The target is PupR from the Pseudomonas syringae group, possibly one domain of it: MLPGWRDDVLSAQNQPLGDFLRELGRYRPGLLRWEPALENLRVTGSFRLDNTDRVLSLLVASLPVEVQMRTRYWVTLAPRKNISTKNSA

The starting binder is a nanobody: EVQLVESGGGLVQAGESLRLSCAASGSIGEIEIMGWYRQPPGKQREGVAAIILDTLLIYAESVKGRFAISKANAKNTVYLQMNSLRPEDTAVYYCKVHDTYGTYWGQGTQVTVSS

The site spans a target helix from Arg54 to Ser62, a strand from Arg42 to Arg48, and a tail from Lys81 onward. The binder's CDR2 pairs with the strand and joins CDR1 against the helix, while CDR3 and the framework reach both helix and tail. Numbering is sequential along each chain and follows no antibody scheme. All structures and binding effects here are computed predictions, not measurements.

The starting design is the first reference, and the first round tests p.Thr55Val in CDR2, where threonine hydrogen-bonds to the backbone of target Ser46. Basically, the mutation pushes predicted binding downward. No reliable pose emerges, but valine may lack a useful hydroxyl.

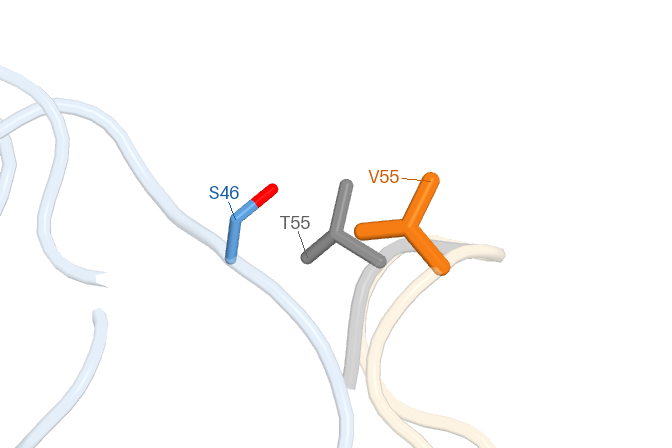
Here p.Thr55Val is overlaid on the earlier pose near target Ser46, with the old side chain gray, the new orange and target residues blue. Here and below, any dashes link polar atoms that lie close in one sampled model; the text goes by what most predictions agree on, which may be fewer bonds.

In CDR3, p.His98Phe replaces a histidine resting on target Ala61. For this variant, the predicted affinity declines. The binder cannot be placed confidently, leaving the cause unclear.

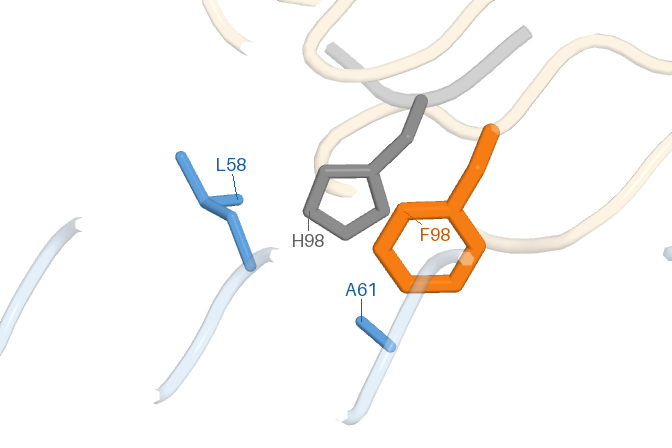
The p.His98Phe site, with target Leu58 and Ala61.

Next, p.Thr103Asn alters a CDR3 residue whose backbone hydrogen-bonds to target Ser88. The computed verdict is neutral, and the reference stays. Asparagine keeps the backbone-to-backbone bond, which presumably needs no particular side chain.

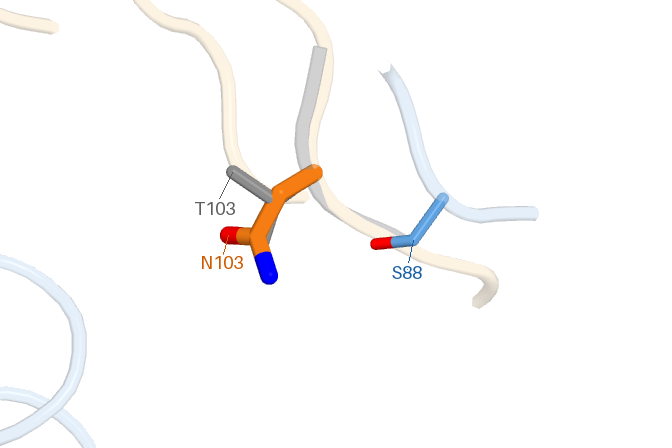
The p.Thr103Asn site, with target Ser88.

The following round pairs p.Leu57Trp with p.Thr103Asp, at residues that bond through their backbones to target Thr44 and Ser88, respectively. The pair seems to help predicted binding and becomes the reference. Binder Trp57 keeps its backbone bond and also lies against target Thr44 and Gly45, while binder Asp103 finds no stable partner. The broad indole covering the strand is the likelier contributor, though this round cannot separate the two.

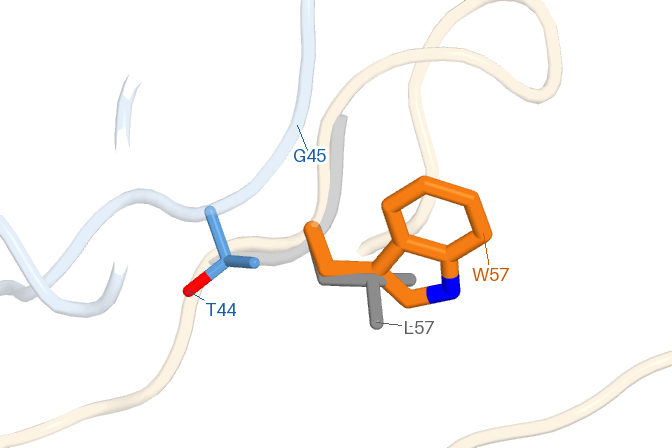
The p.Leu57Trp site, with target Thr44 and Gly45.

Then come p.Glu32Arg and p.Leu53Gly. Both old residues touch target Leu58 and Arg54, the glutamate forming a salt bridge with the latter. Together they push predicted binding sharply downward. No dependable pose results; charge repulsion from target Arg54 and lost leucine packing are both plausible causes.

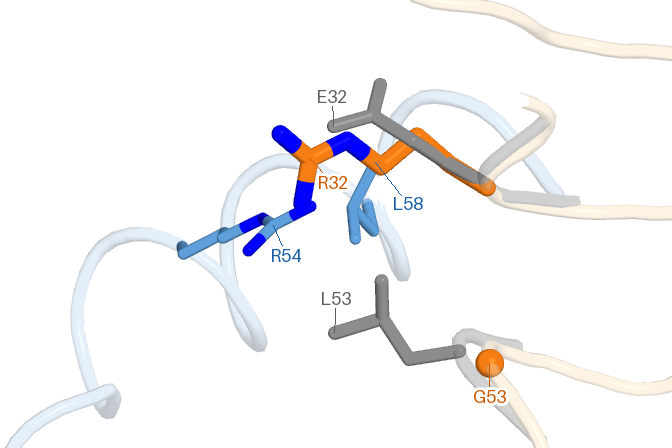
Both p.Glu32Arg and p.Leu53Gly, overlaid on the earlier pose by target Arg54 and Leu58.

With p.Lys96Met, CDR3 changes a lysine that hydrogen-bonds to the backbone of target Ala61. The modelled affinity declines. Methionine only grazes target Ala61 and Ser62, and its side chain cannot donate that bond, which probably explains the loss.

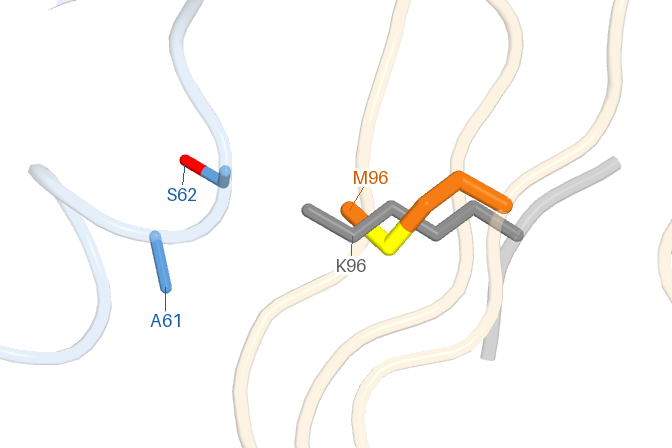
The p.Lys96Met site, with target Ala61 and Ser62.

Another round combines p.Ile33Val and p.Leu56Ser. The isoleucine sits against target Leu58, Ala61 and Ser62, the leucine against target Phe20, Gly45, Ser46 and Phe47. The computed verdict is a gain, making this the reference. Binder Val33 scarcely meets the helix, while binder Ser56 hydrogen-bonds to the backbone of target Arg48. The pose shifts, so that binder Trp57 and Tyr59 now pair with target Ser46 and Thr44, and binder Glu32 loses its salt bridge. This new strand alignment may underlie the gain, but neither mutation can be credited alone.

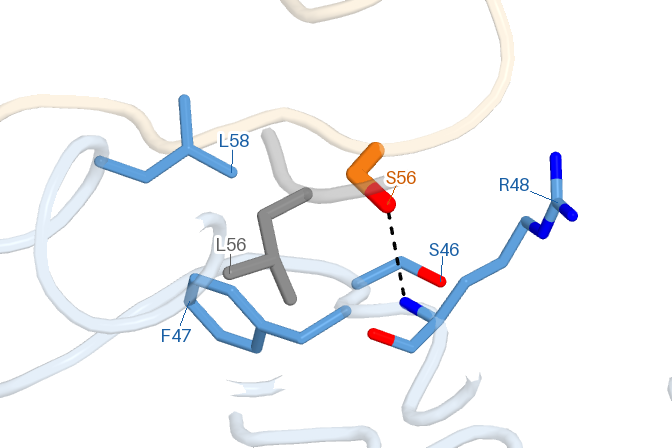
The p.Leu56Ser site by target Ser46, Phe47 and Arg48, with the old binder overlaid on the new pose.

Those strand-pairing residues change next, through p.Trp57Arg and p.Tyr59Arg; the tryptophan also leans on target Ser46. The pair seems to hurt predicted binding. The backbone bonds slip back to target Thr44 and Arg42, and binder Arg59 bonds to target Asn14. One or both aromatic rings may help hold the newer alignment.

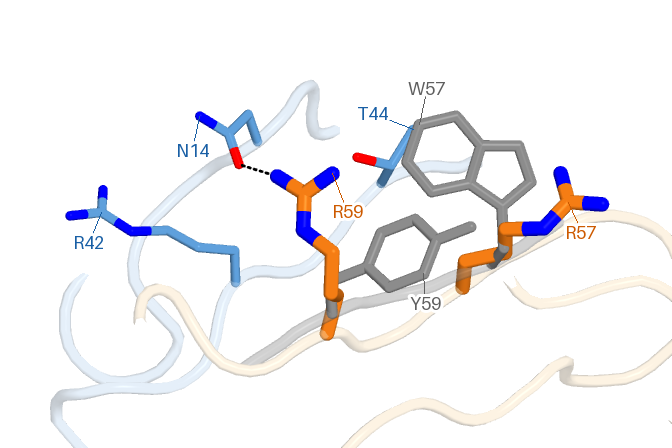
Both p.Trp57Arg and p.Tyr59Arg by target Asn14, Arg42 and Thr44, with the old binder overlaid on the new pose.

In CDR2, p.Ile52Thr replaces an isoleucine lying against target Arg54 and Leu58. Basically, it pushes predicted binding upward, and it joins the reference. Threonine keeps both contacts, binder Glu32 regains its salt bridge, and binder Asp54 reaches target Arg48, although it also nears the like-charged target Asp50. A smaller, more polar side chain may suit this charged edge of the helix.

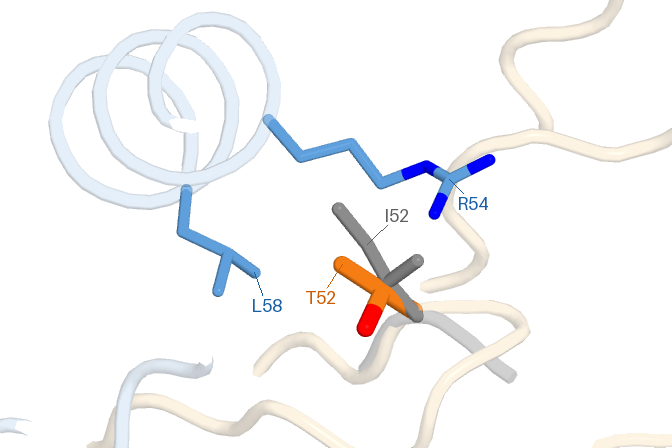
The p.Ile52Thr site, with target Arg54 and Leu58.

Now p.Trp57Ala and p.Tyr59Leu change the tryptophan covering target Gly45 and Ser46 and the tyrosine paired with target Thr44. For this variant, the predicted affinity declines steeply. Both backbone bonds survive, but the tryptophan's packing disappears, suggesting that strand pairing needs side-chain support.

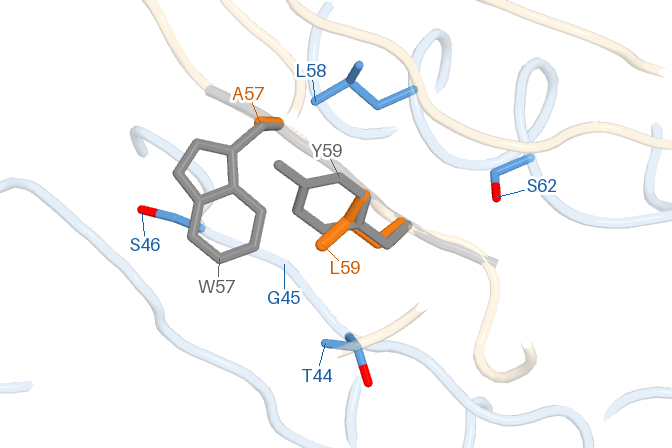
Both p.Trp57Ala and p.Tyr59Leu, with target Thr44, Gly45 and Ser46.

The mutation p.Asp103Glu lengthens a residue whose backbone, in the current reference, again bonds to target Ser88. The computed verdict is a loss. Glutamate merely brushes target Asn87 and Ser88, so its extra length may disturb pairing with the tail.

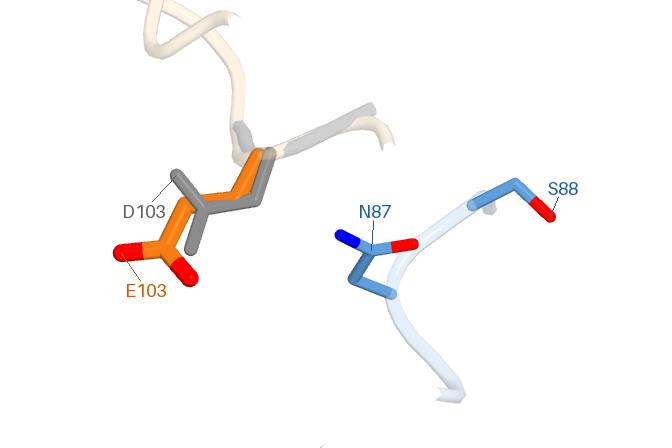
The p.Asp103Glu site, with target Asn87 and Ser88.

Back in CDR2, p.Ser56Gln replaces the serine bonded to the backbone of target Arg48. It seems to hurt predicted binding badly. Glutamine retains that bond and adds packing against target Phe47, Arg48 and Leu58. These contacts do not explain the loss, though crowding is possible.

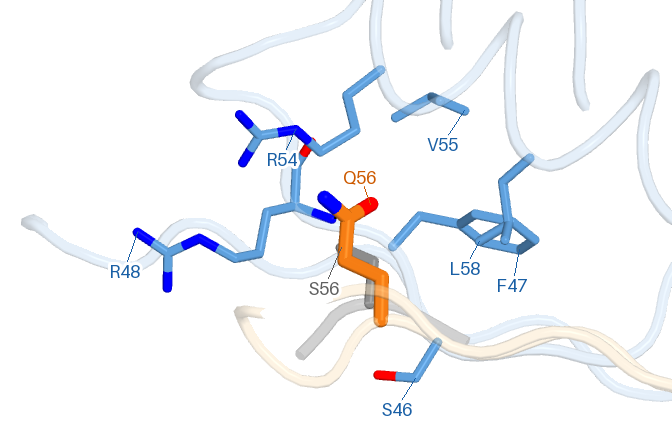
The p.Ser56Gln site, with target Phe47, Arg48 and Leu58.

In CDR3, p.Gly102Leu adds a side chain where glycine skims target Ser88. This pushes modelled binding downward. Leucine finds no lasting contact, and neighboring binder Asp103 and Tyr104 lose contacts with the tail. The loop may need glycine's flexibility.

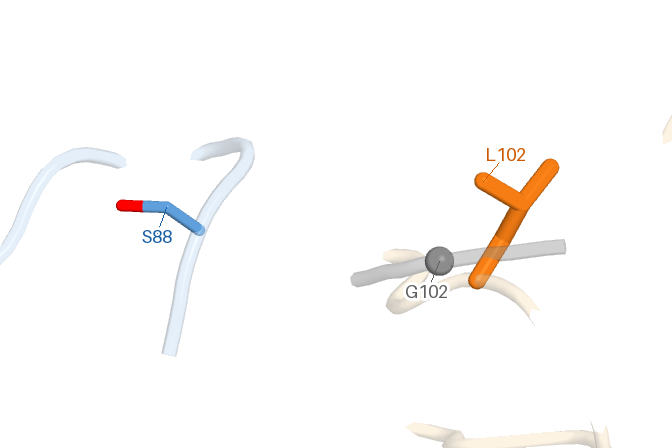
The p.Gly102Leu site, with target Ser88.

Nearby, p.Tyr104Gln replaces a ring resting on target Asn87 and Ser88. The predicted affinity holds steady, and the reference is unchanged. Glutamine touches and hydrogen-bonds to target Asn87, perhaps compensating for the ring.

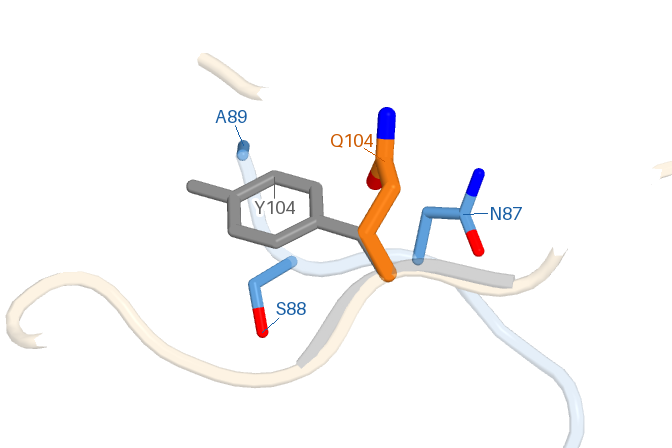
The p.Tyr104Gln site, with target Asn87, Ser88 and Ala89.

The next round combines p.Val33Leu, p.Leu53Tyr and p.Asp103Gly. The valine lightly touches target Ser57 and Leu58, the leucine just reaches target Arg54, and the aspartate's backbone bonds to target Ser88. The computed verdict is a gain, and all three enter the reference. Binder Leu33 and Tyr53 now pack against those same helix residues, and binder Gly103 keeps the backbone bonds, though binder Glu32 loses its salt bridge. Fuller coverage of the helix may be responsible, but individual contributions are unresolved.

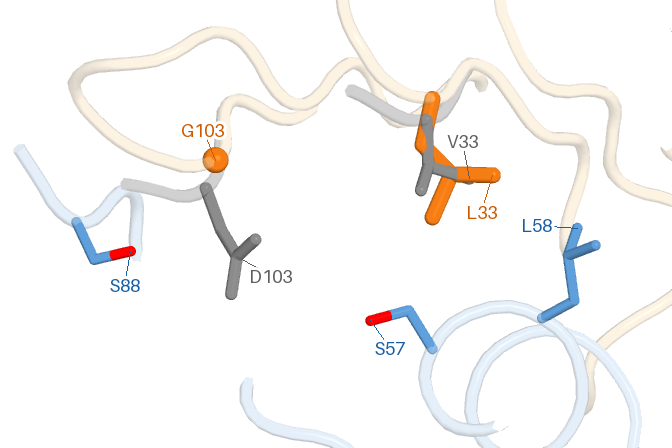
The p.Val33Leu and p.Asp103Gly sites, with target Ser57, Leu58 and Ser88.

With p.Ile58Gln, CDR2 changes an isoleucine nestled among target Phe47, Leu58, Leu59 and Ser62. The mutation seems to hurt predicted binding severely. No trustworthy pose remains, probably because a polar amide fits poorly in this largely hydrophobic patch between strand and helix.

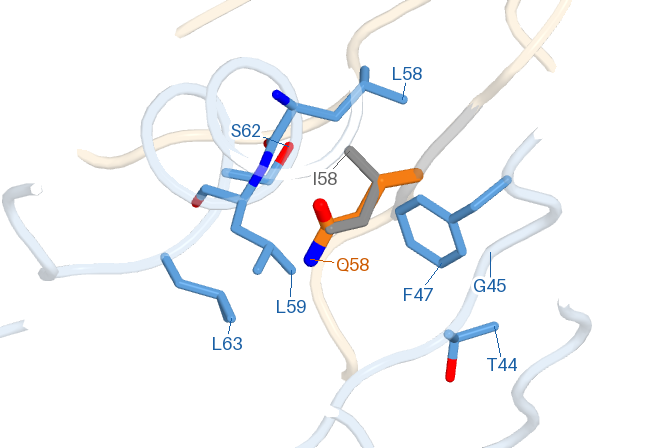
The p.Ile58Gln site, with target Phe47, Leu58, Leu59 and Ser62.

Then p.Tyr53Leu, p.Trp57Leu and p.Gly103Asp restore earlier residues. The tyrosine meets target Arg54, the tryptophan target Gly45 and Ser46, and the glycine target Ser88. Basically, the trio pushes predicted binding far downward. Without a reliable pose, the contacts cannot apportion the blame.

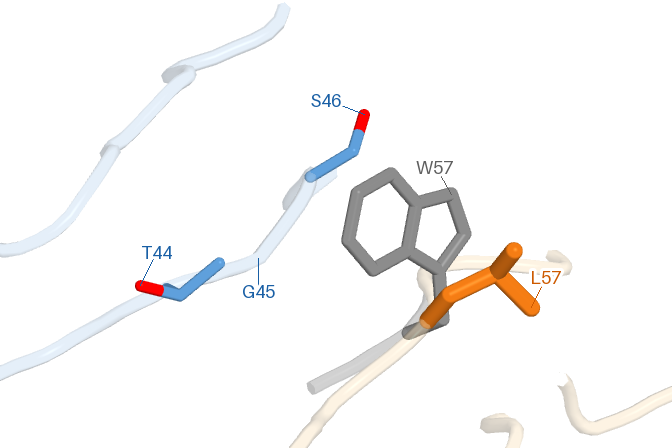
The p.Trp57Leu site of the triple variant, overlaid on the earlier pose by target Thr44, Gly45 and Ser46.

On its own, p.Trp57Leu exchanges just the ring over target Gly45 and Ser46. The predicted affinity declines sharply, and the pose is again uncertain. This isolates the tryptophan's importance: glycine has no side chain and leaves the strand exposed, and a flat indole probably covers it better than leucine, alanine or arginine can.

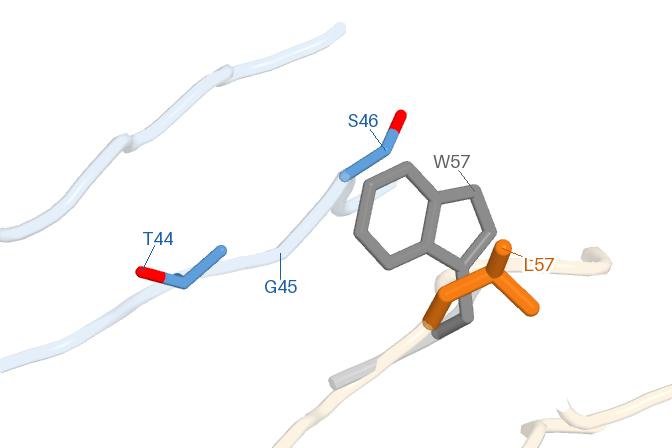
The single p.Trp57Leu variant, overlaid on the earlier pose by target Thr44, Gly45 and Ser46.

Another round joins p.Ser56Leu to p.Trp57Leu, replacing both the serine bonded to target Arg48 and that same ring. The computed verdict is a large loss. No convincing pose appears, so restoring the neighboring leucine apparently cannot make up for the missing tryptophan.

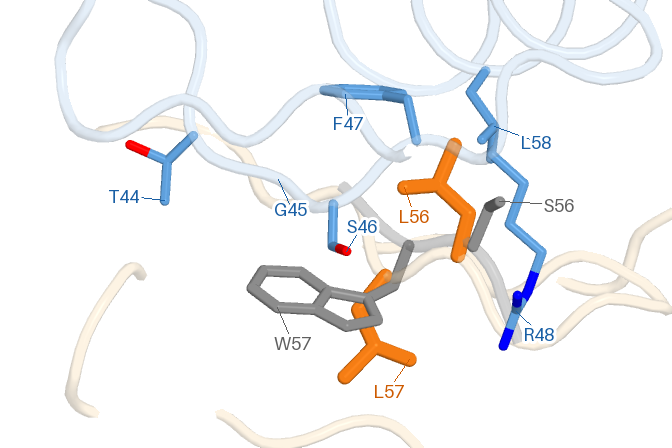
Both p.Ser56Leu and p.Trp57Leu, overlaid on the earlier pose by target Thr44 through Arg48 and Leu58.

The best design overall carries p.Ile33Leu, p.Ile52Thr, p.Leu53Tyr, p.Leu56Ser, p.Leu57Trp and p.Thr103Gly. It is predicted to bind far better than the start, with a confidently modelled interface.

Its sequence is: EVQLVESGGGLVQAGESLRLSCAASGSIGEIELMGWYRQPPGKQREGVAAITYDTSWIYAESVKGRFAISKANAKNTVYLQMNSLRPEDTAVYYCKVHDTYGGYWGQGTQVTVSS

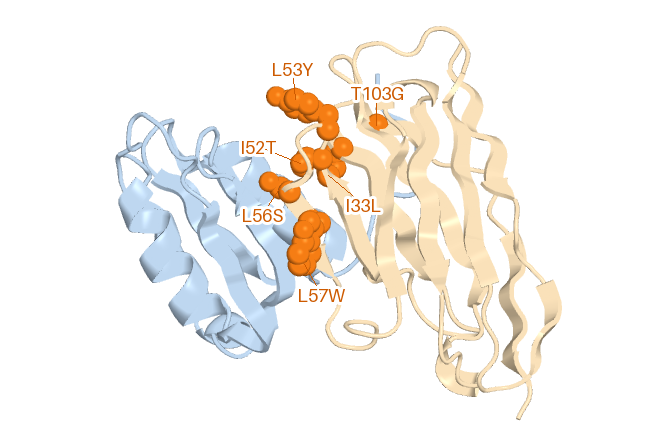
The final complex, with the target pale blue, the binder pale orange and side chains that differ from the start as orange spheres.

The predictions favor a binder whose CDR2 pairs with the target strand and supports it with suitable side chains: a small, polar Ser56, a broad aromatic Trp57 and a hydrophobic Ile58. Against the helix they favor binder Thr52 and the hydrogen-bond donor Lys96, along with Leu33 and Tyr53, which are supported only as part of a combination. At the tail, backbone bonding seems to matter most, with binder Gly102 retained, a short residue at 103, and either tyrosine or glutamine at 104.

On the binder, the predictions argue against glutamine at 56 or 58, replacing Trp57, longer side chains such as Leu102 or Glu103, and the hydrophobic replacements tried at 55, 96 and 98. They also disfavor combining Arg32 with Gly53 opposite target Arg54.